Target, an XMAP215/Dis1/CLASP TOG domain-containing protein from Pancrustacea: MEEDTEYKKLPIDERCVHKLWKARVSGYEDAAKLFRQIDEEKSPEWNKYLGLIKKFVVDSNAMAQEKGLEAALVYIENAGCAGKTVGDVMPGIV

Starting nanobody, numbered sequentially along the chain: QVQLVESGGGLVQPGGSLRLSCVASGFTVSDSAMNWFRQAPGKEREFVAGVRRLLPKTYYADSVKGRFTVSRDDAKNTVYLQMNSLKPEDTGVYYCKRRVIGEPEALWGQGTQVTVSS

Co-folded model of the target and the binder:
Amino acid sequence: MEEDTEYKKLPIDERCVHKLWKARVSGYEDAAKLFRQIDEEKSPEWNKYLGLIKKFVVDSNAMAQEKGLEAALVYIENAGCAGKTVGDVMPGIV
Amino acid sequence: QVQLVESGGGLVQPGGSLRLSCVASGFTVSDSAMNWFRQAPGKEREFVAGVRRLLPKTYYADSVKGRFTVSRDDAKNTVYLQMNSLKPEDTGVYYCKRRVIGEPEALWGQGTQVTVSS
């Protein structure tokens, strides 16, 4: 079945929780790029993802889970608020 | 006292190469995530390349993939950025940045100027 690619127009955070696993992969890949680009640890942009990061590492699709883990690792290394979510993420990293 | 000192910048023709160094003092480079950023005149600082500490991996901005290589020499406590096939668009001040998980602030170097011009 040819997949709907309209999700590419959605914001990163919406793609990361989308029903389609390919949309979640797209969201995770762009989230990782964003997290590397944010050069300020106290940027309010980090808070947008604070409650979502724990879901990245437990994605039910194997390919999406790999990309979600990647984005989560970049997040916790770069966000000043990462201490609030490290305990939620670490079980999924190992 | 912790610090980062970048060096190796200079003037180079398009298509040329430079290797930047970021020498660390007061900590071991392998204990941190180490990133390179650059800032062109009149533009915002942008990510170039880096090495993640946790489950180590290297990353590159799309604009430099295949041309730049980030590496680390633990014996010299130094991070390198090998820049090949340089373009005028690569001109800017290059900074290295240290991140430690849970720390509220990063450590930045003072930067080194790279100019790619005929």
């Amino acid at each position: 079945m040819e997949e709907d690619t309209e999700y590419k127009k959605l914001p990163i955070d919406e793609r990361c929780v989308h029903k389609l696993w390919k949309a979640r992969v797209s969201g995770y890949e762009d989230a990782a790029k964003l997290f590397r680009q944010i050069d300020e640890e106290k940027s309010p942009e980090w808070n947008k993802y604070l409650g979502l990061i724990k879901k990245f590492v437990v994605d039910s699709n194997a390919m999406a889970q790999e990309k979600g883990l990647e984005a989560a690792l970049v997040y916790i290394e770069n966000a000043g608020c990462a201490g609030k979510t490290v305990g939620d993420v670490m079980p999924g990293i190992v | 006292q912790v610090q980062l000192v970048e060096s190796g910048g200079g003037l180079v023709q398009p298509g040329g190469s430079l290797r930047l160094s970021c020498v660390a003092s007061g900590f071991t480079v392998s204990d941190s995530a180490m990133n390179w950023f650059r800032q062109a005149p009149g533009k915002e600082r942008e990510f170039v390349a880096g090495v993640r500490r946790l489950l180590p991996k290297t990353y590159y901005a799309d604009s430099v993939k295949g041309r730049f290589t980030v590496s680390r020499d633990d014996a010299k406590n130094t991070v390198y950025l090998q820049m090949n096939s340089l373009k005028p668009e690569d001109t800017g001040v290059y900074y290295c940045k240290r991140r430690v998980i849970g720390e509220p602030e990063a450590l930045w170097g003072q930067g080194t100027q790279v100019t790619v011009s005929s």

All structures and binding effects described here were computed, and none were measured.

## Variant 1: position 97

Changing K to R at position 97, in CDR3, gave a variant predicted to bind worse than the starting design. K97 had formed a salt bridge with target E41 and a hydrogen bond to the backbone of target D39. R97 kept the charge but lost these contacts, hydrogen bonding to target N78 instead, while binder A106 gained a backbone hydrogen bond to E41. The broader tip of arginine may have fitted poorly where lysine had sat.

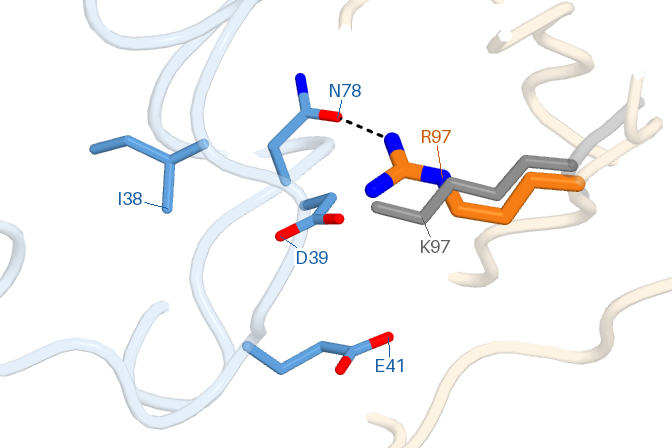
K to R at position 97 near target D39, E41 and N78, with the old side chain gray, the new one orange and target residues blue. Each close-up shows one of several predicted models, with close polar atoms joined by dashes; the description keeps to bonds found in a majority of the models.

## Variant 2: positions 59 and 106

Y to F at position 59 came with A to R at position 106, and the predicted effect was strongly negative. In CDR2, Y59 had rested against target R36, E70 and V74 and hydrogen bonded to E70, a bond phenylalanine cannot make. A106, in CDR3, had only grazed target E41. The variant could not be placed reliably on the target, and neither edit could be singled out.

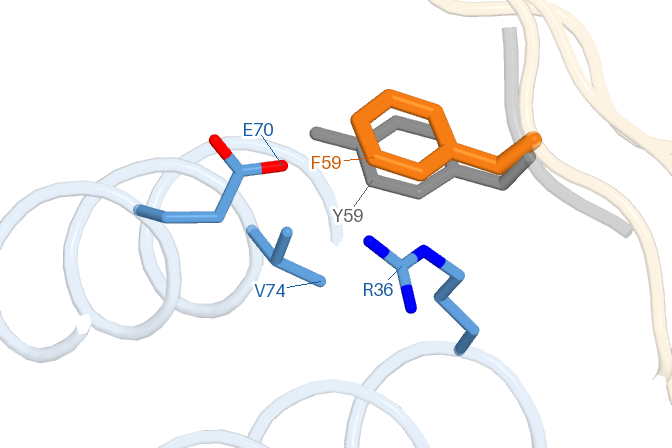
Y to F at position 59, with target R36, E70 and V74.

## Variant 3: positions 54 and 106

With L to F at position 54 and A to L at position 106, the nanobody was predicted to bind far more weakly. L54, in CDR2, had lain against target L73, its backbone hydrogen bonded to target E77. Both edits added bulk, so crowding there or beside target E41 was plausible, but no dependable complex emerged to show it.

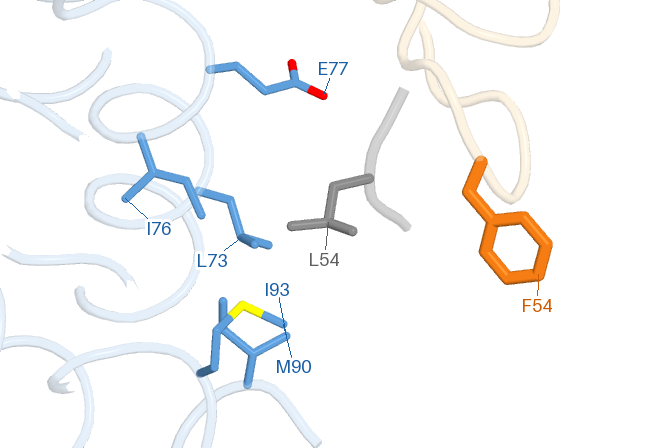
L to F at position 54, laid onto the earlier design's pose, near target L73, I76 and E77.

## Variant 4: positions 52 and 54

Two CDR2 edits, R to N at position 52 and L to Y at position 54, were together predicted to be damaging. R52 had made a salt bridge with target E70 and touched target L73 and E77, whereas N52 contacted only E77, with a hydrogen bond. Y54 kept L73 and reached target M90 but lost the backbone bond to E77. Binder Y59 also lost its hold on target E70 and V74. New contacts from binder L55 to E70 and binder I101 to target I76 apparently did not compensate.

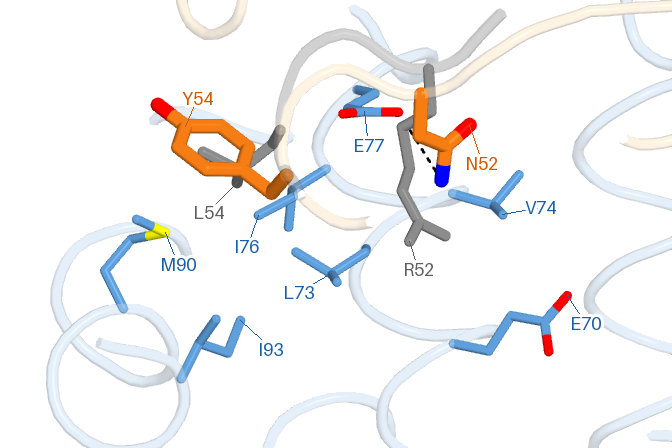
R to N at position 52 and L to Y at position 54, with target E70, L73, E77 and M90.

## Variant 5: position 97

The edit K to M at position 97 was predicted to be very damaging, and left no credible binding arrangement. Methionine resembles lysine in length but has no charged amine to pair with target E41 or donate to the D39 backbone. Since arginine had also fallen short, this design seemed to need both the charge and the shape of lysine.

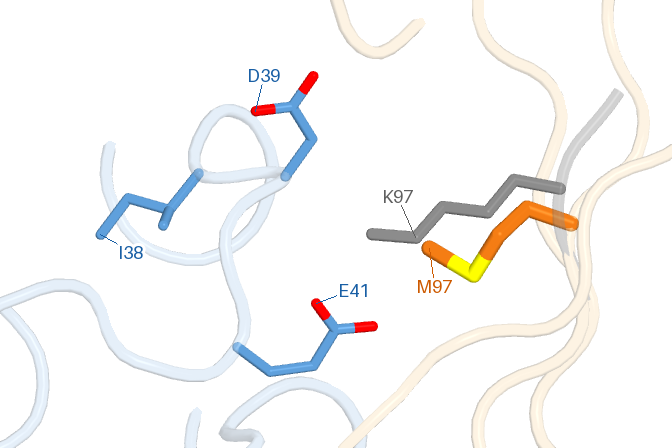
K to M at position 97, with target I38, D39 and E41.

## Variant 6: position 52

On its own, R to H at position 52 was predicted to be tolerated, with no real change from the incumbent. H52 gave up the salt bridge to target E70 and the contact with target L73, but stayed against target E77 and hydrogen bonded to it. Binder R99 also lost its salt bridge to target E41. The charge at 52 therefore looked replaceable. The starting design remained the incumbent.

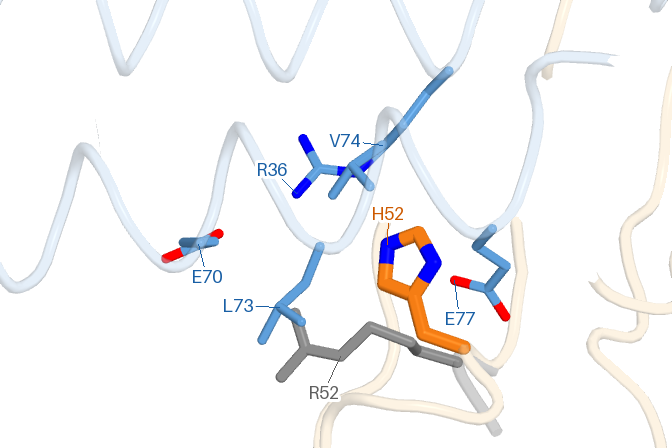
R to H at position 52, with target E70, L73 and E77.

## Variant 7: positions 52 and 99

Pairing R to H at position 52 with R to L at position 99 gave a variant predicted to bind much worse. No trustworthy complex was found. In the incumbent's CDR3, R99 had touched target N78, formed a salt bridge with target E41 and hydrogen bonded to the backbone of target E77. Because H52 alone had been neutral, L99 was the likely culprit, perhaps because it put a side chain unable to hydrogen bond in a polar patch.

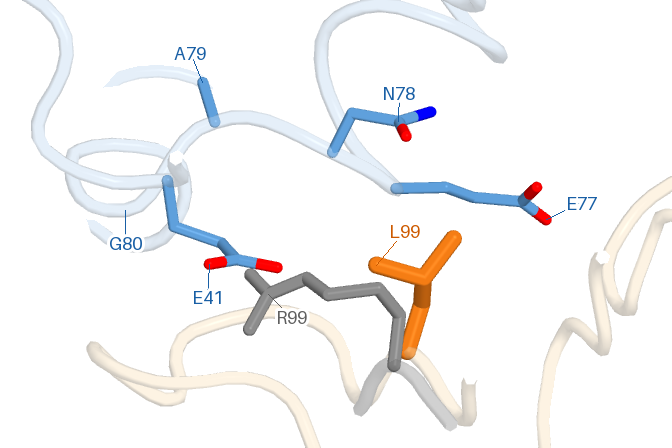
R to L at position 99, with target E41, E77 and N78.

## Variant 8: positions 54 and 106

The predicted effect of L to V at position 54 plus A to P at position 106 was negative. V54 preserved leucine's contacts with target L73 and E77, P106 pressed more closely against target E41, and binder I101 reached target I76. However, binder K97 and R99 lost their hydrogen bonds to the backbone of target D39 and E77, respectively. Proline's rigid ring may have distorted CDR3, though it was not tested alone.

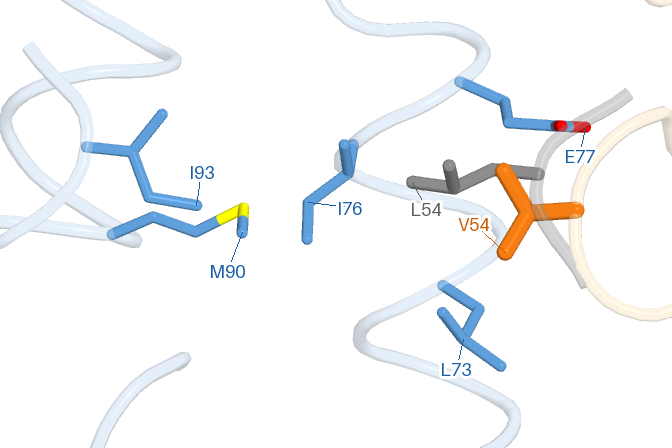
L to V at position 54, with target L73, I76 and E77.

## Variant 9: position 59

After the edit Y to Q at position 59, the nanobody was predicted to bind far more weakly. Glutamine can hydrogen bond, but it lacks the ring that had lain across target R36, E70 and V74. That surface may have mattered with the starting design's other residues in place, although the modelled complex was too uncertain to confirm it.

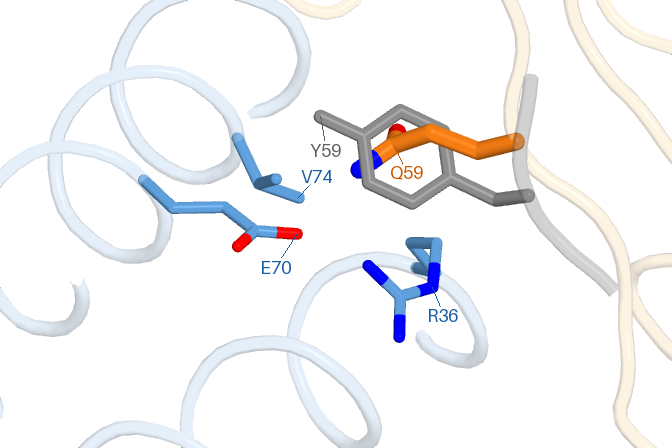
Y to Q at position 59, with target R36, E70 and V74.

## Variant 10: position 52

R to Y at position 52 was predicted to be advantageous, and this variant became the incumbent. Y52 traded arginine's salt bridge with target E70 for close contact with target R36 and N78, while staying against E77. Binder N35 gained a hydrogen bond to N78, and binder L54 and L55 settled against target E77 and V74, respectively. Binder Y59 lost V74, and binder R99 its bond to the E77 backbone. The ring probably helped CDR2 sit more snugly on this helical surface.

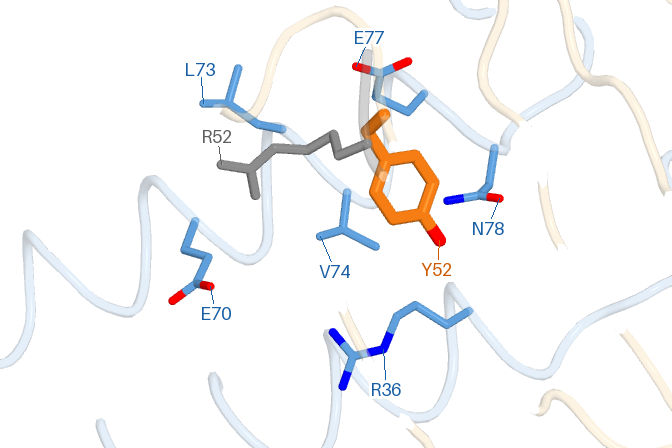
R to Y at position 52, with target R36, E70, E77 and N78.

## Variant 11: position 33

For A to F at position 33, in CDR1, the predicted effect was sharply negative. A33 had only brushed target E77 in the incumbent, and the variant had no well-defined position on the target. A light contact need not mean spare room, and there may have been too little for a phenyl ring.

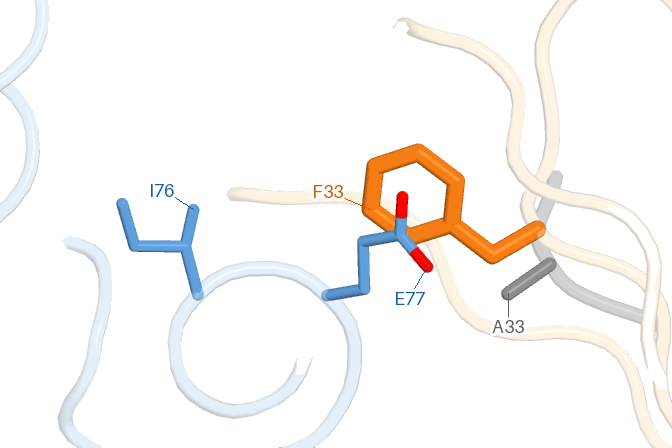
A to F at position 33, with target I76 and E77.

## Variant 12: positions 52 and 101

Combining Y to G at position 52 with I to V at position 101 was predicted to leave binding about the same. G52 retained only a faint contact with target E77, and V101, in CDR3, kept E77 but lost target I76. The hydrogen bonds from binder N35 to target N78 and binder Y59 to target E70 disappeared. Meanwhile binder A33, L54 and L55 closed in on E77, I76 and E70, respectively, which may have offset the losses. The incumbent kept Y52 and I101.

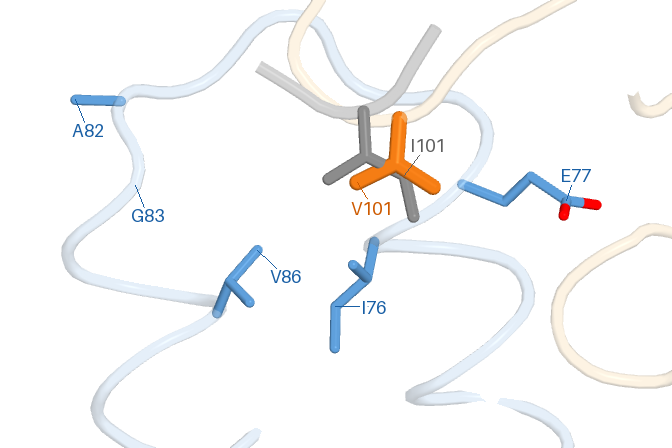
I to V at position 101, with target I76 and E77.

## Variant 13: positions 59 and 99

Y to Q at position 59 and R to N at position 99 produced a variant predicted to bind more tightly, and both were carried forward. Q59 kept tyrosine's hydrogen bond to target E70 and added one to target R36. N99 hydrogen bonded to target E41, replacing arginine's salt bridge and its bonds to the backbone of target N78 and A79. Binder Y52 shifted from R36 to target V74, while binder K57 came close to the like charge of target K67.

The same Q59 edit had been predicted to be very damaging in variant 9. Its effect thus seemed to depend on Y52, N99 or both.

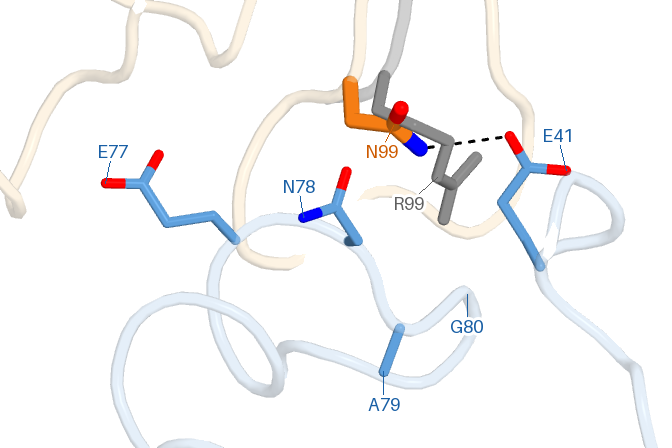
R to N at position 99, with target E41, N78 and A79.

## Variant 14: positions 53 and 59

R to E at position 53, together with Q back to Y at position 59, was predicted to bind much worse than the incumbent. R53, in CDR2, had hydrogen bonded to target E77 through its backbone, so a glutamate there might have been repelled. The other edit removed Q59, which had linked target R36 and E70. With no reliable complex, the two effects could not be separated.

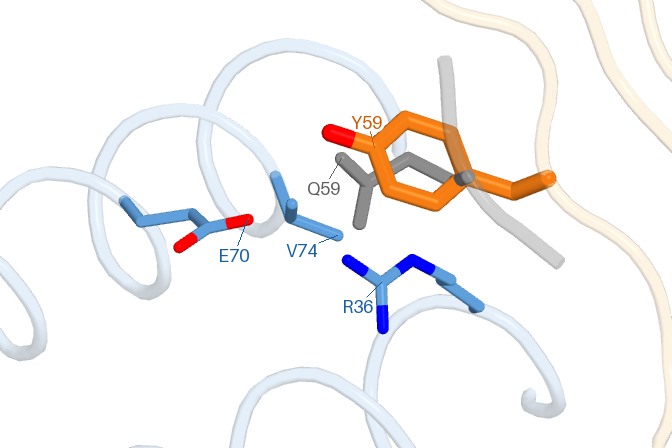
Q to Y at position 59, with target R36, E70 and V74.

## Variant 15: positions 53 and 105

With R to S at position 53 and E to N at position 105, the predicted effect was positive, giving a new incumbent. S53 kept the backbone hydrogen bond to target E77 and added one from its hydroxyl. In CDR3, E105 had made no lasting contact, whereas the N105 backbone bonded to target E41. Removing a negative charge may have eased the loop's approach to that glutamate. Binder N99 and P104 also came to rest against target N78 and C81, respectively. Either edit, or both, could have supplied the gain.

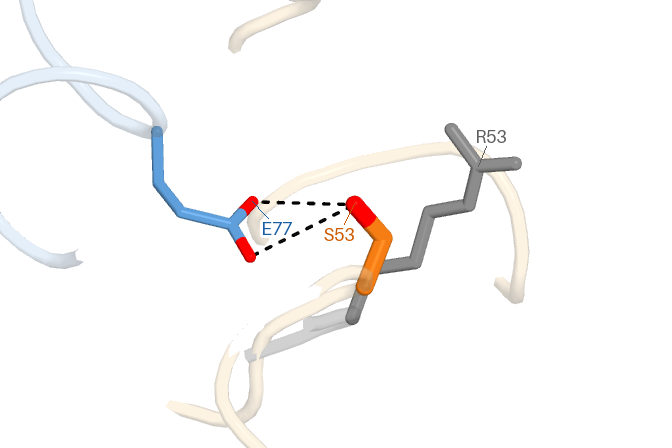
R to S at position 53, with target E77.

## Variant 16: positions 32 and 52

The variant carrying S to T at position 32 and Y to R at position 52 was predicted to bind far worse. S32, in CDR1, had no consistent target contact, while Y52 had lain against target V74 and E77 and hydrogen bonded to target N78. Arginine may no longer have suited the remodelled interface, but no convincing complex was obtained, and T32 could have contributed by altering its loop.

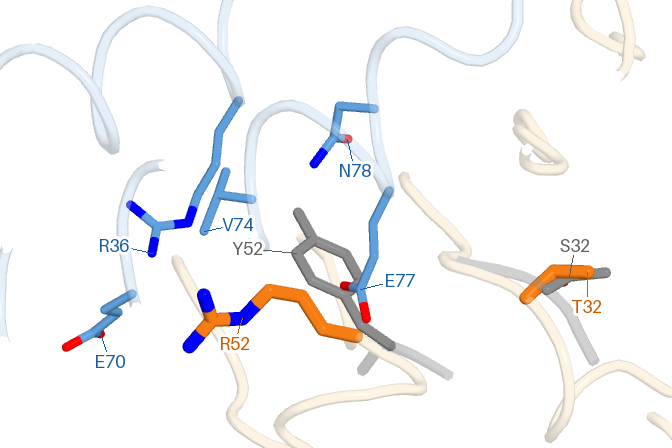
Y to R at position 52 and S to T at position 32, with target V74, E77 and N78.

## Variant 17: position 103

A single CDR3 edit, E to V at position 103, was predicted to be highly damaging. E103 had only skimmed target G80 and C81, and V103 lightly touched target E41 instead. These marginal contacts did not explain so large a drop.

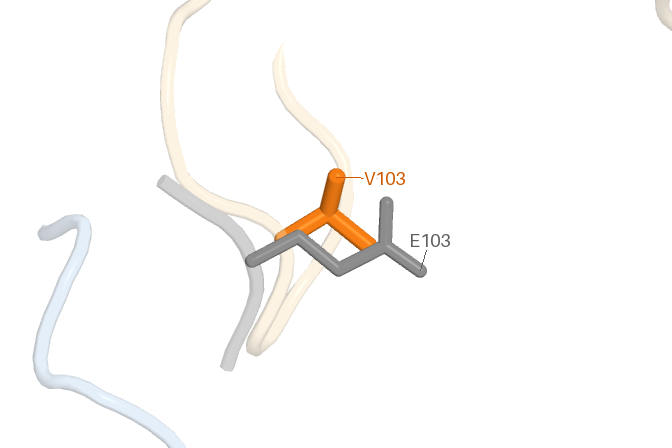
E to V at position 103, with no target residue close enough to be drawn.

## Variant 18: position 55

Changing L to S at position 55 gave a nanobody predicted to bind much more weakly, with no settled binding arrangement. In CDR2, L55 had nestled against target E70 and L73, with a backbone hydrogen bond to target E77. Serine has the same backbone groups, so the likelier loss was leucine's nonpolar cover over L73.

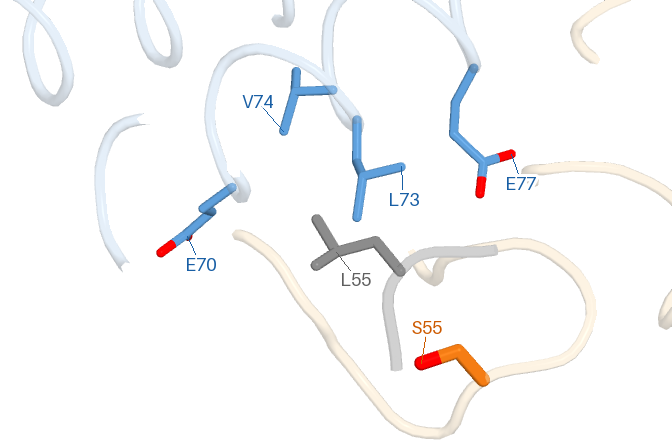
L to S at position 55, laid onto the earlier design's pose, with target E70, L73 and E77.

## Variant 19: positions 52 and 102

Y to R at position 52 was combined with G to I at position 102, and the predicted effect was severely negative. Again the complex could not be modelled with confidence. Besides removing Y52 from target V74, E77 and N78, the variant replaced a CDR3 glycine that had made a backbone-to-backbone hydrogen bond with target G80. Branched isoleucine may have hindered that close approach. Sharing R52 with variant 16 cast suspicion on arginine without isolating it.

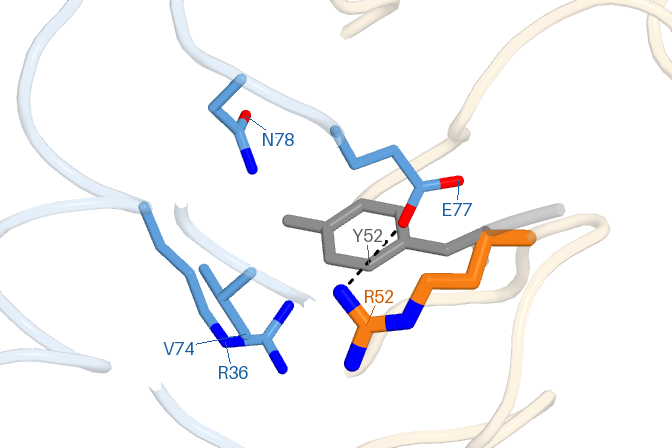
Y to R at position 52, with target V74, E77 and N78.

## The overall best

Variant 15, with Y52, S53, Q59, N99 and N105, was the best design. It had a confidently modelled interface and was predicted to bind far better than the start.

Final sequence: QVQLVESGGGLVQPGGSLRLSCVASGFTVSDSAMNWFRQAPGKEREFVAGVYSLLPKTQYADSVKGRFTVSRDDAKNTVYLQMNSLKPEDTGVYYCKRNVIGEPNALWGQGTQVTVSS

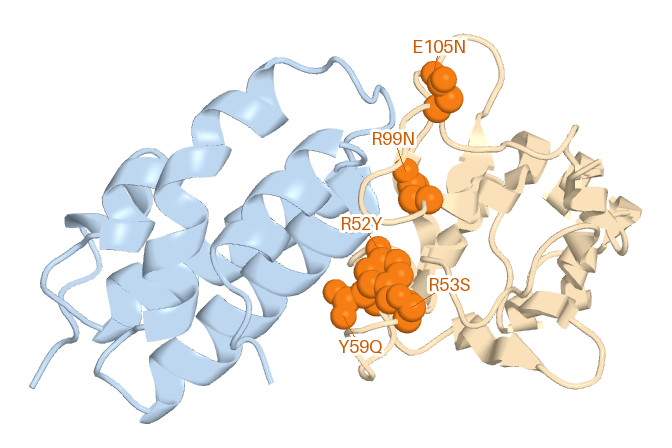
The final complex, with the target pale blue, the binder pale orange and side chains that differ from the start as orange spheres.

## What the predictions favored

Target E77 was the hub, hydrogen bonded by the binder backbone at 53 to 55 and the S53 hydroxyl. Around it, the predictions favored leucines at binder 54 and 55 over target L73, a small residue at 33, and tyrosine at 52 against target V74 and N78, although glycine was tolerated there alongside V101.

Near the target's charged residues, neutral hydrogen-bonding side chains often did well: Q59 between target R36 and E70, and N99 and N105 near target N78 and E41. These arrived in paired edits, and Q59 was favored only with Y52 and N99. Binder G102 lay close against target G80. The unedited framework held the rest, with F37, R45 and W108 at target D39, F47 at target R36 and Q37, and D62 at target K33.

The predictions argued against bulk at binder 33, serine at 55 and valine at 103, and against replacing K97 in the starting design, though it had no steady contact in the final one. Less certainly, they disfavored leucine at 99, glutamate at 53, aromatics at 54, larger residues at 102 or 106, and a return to arginine at 52.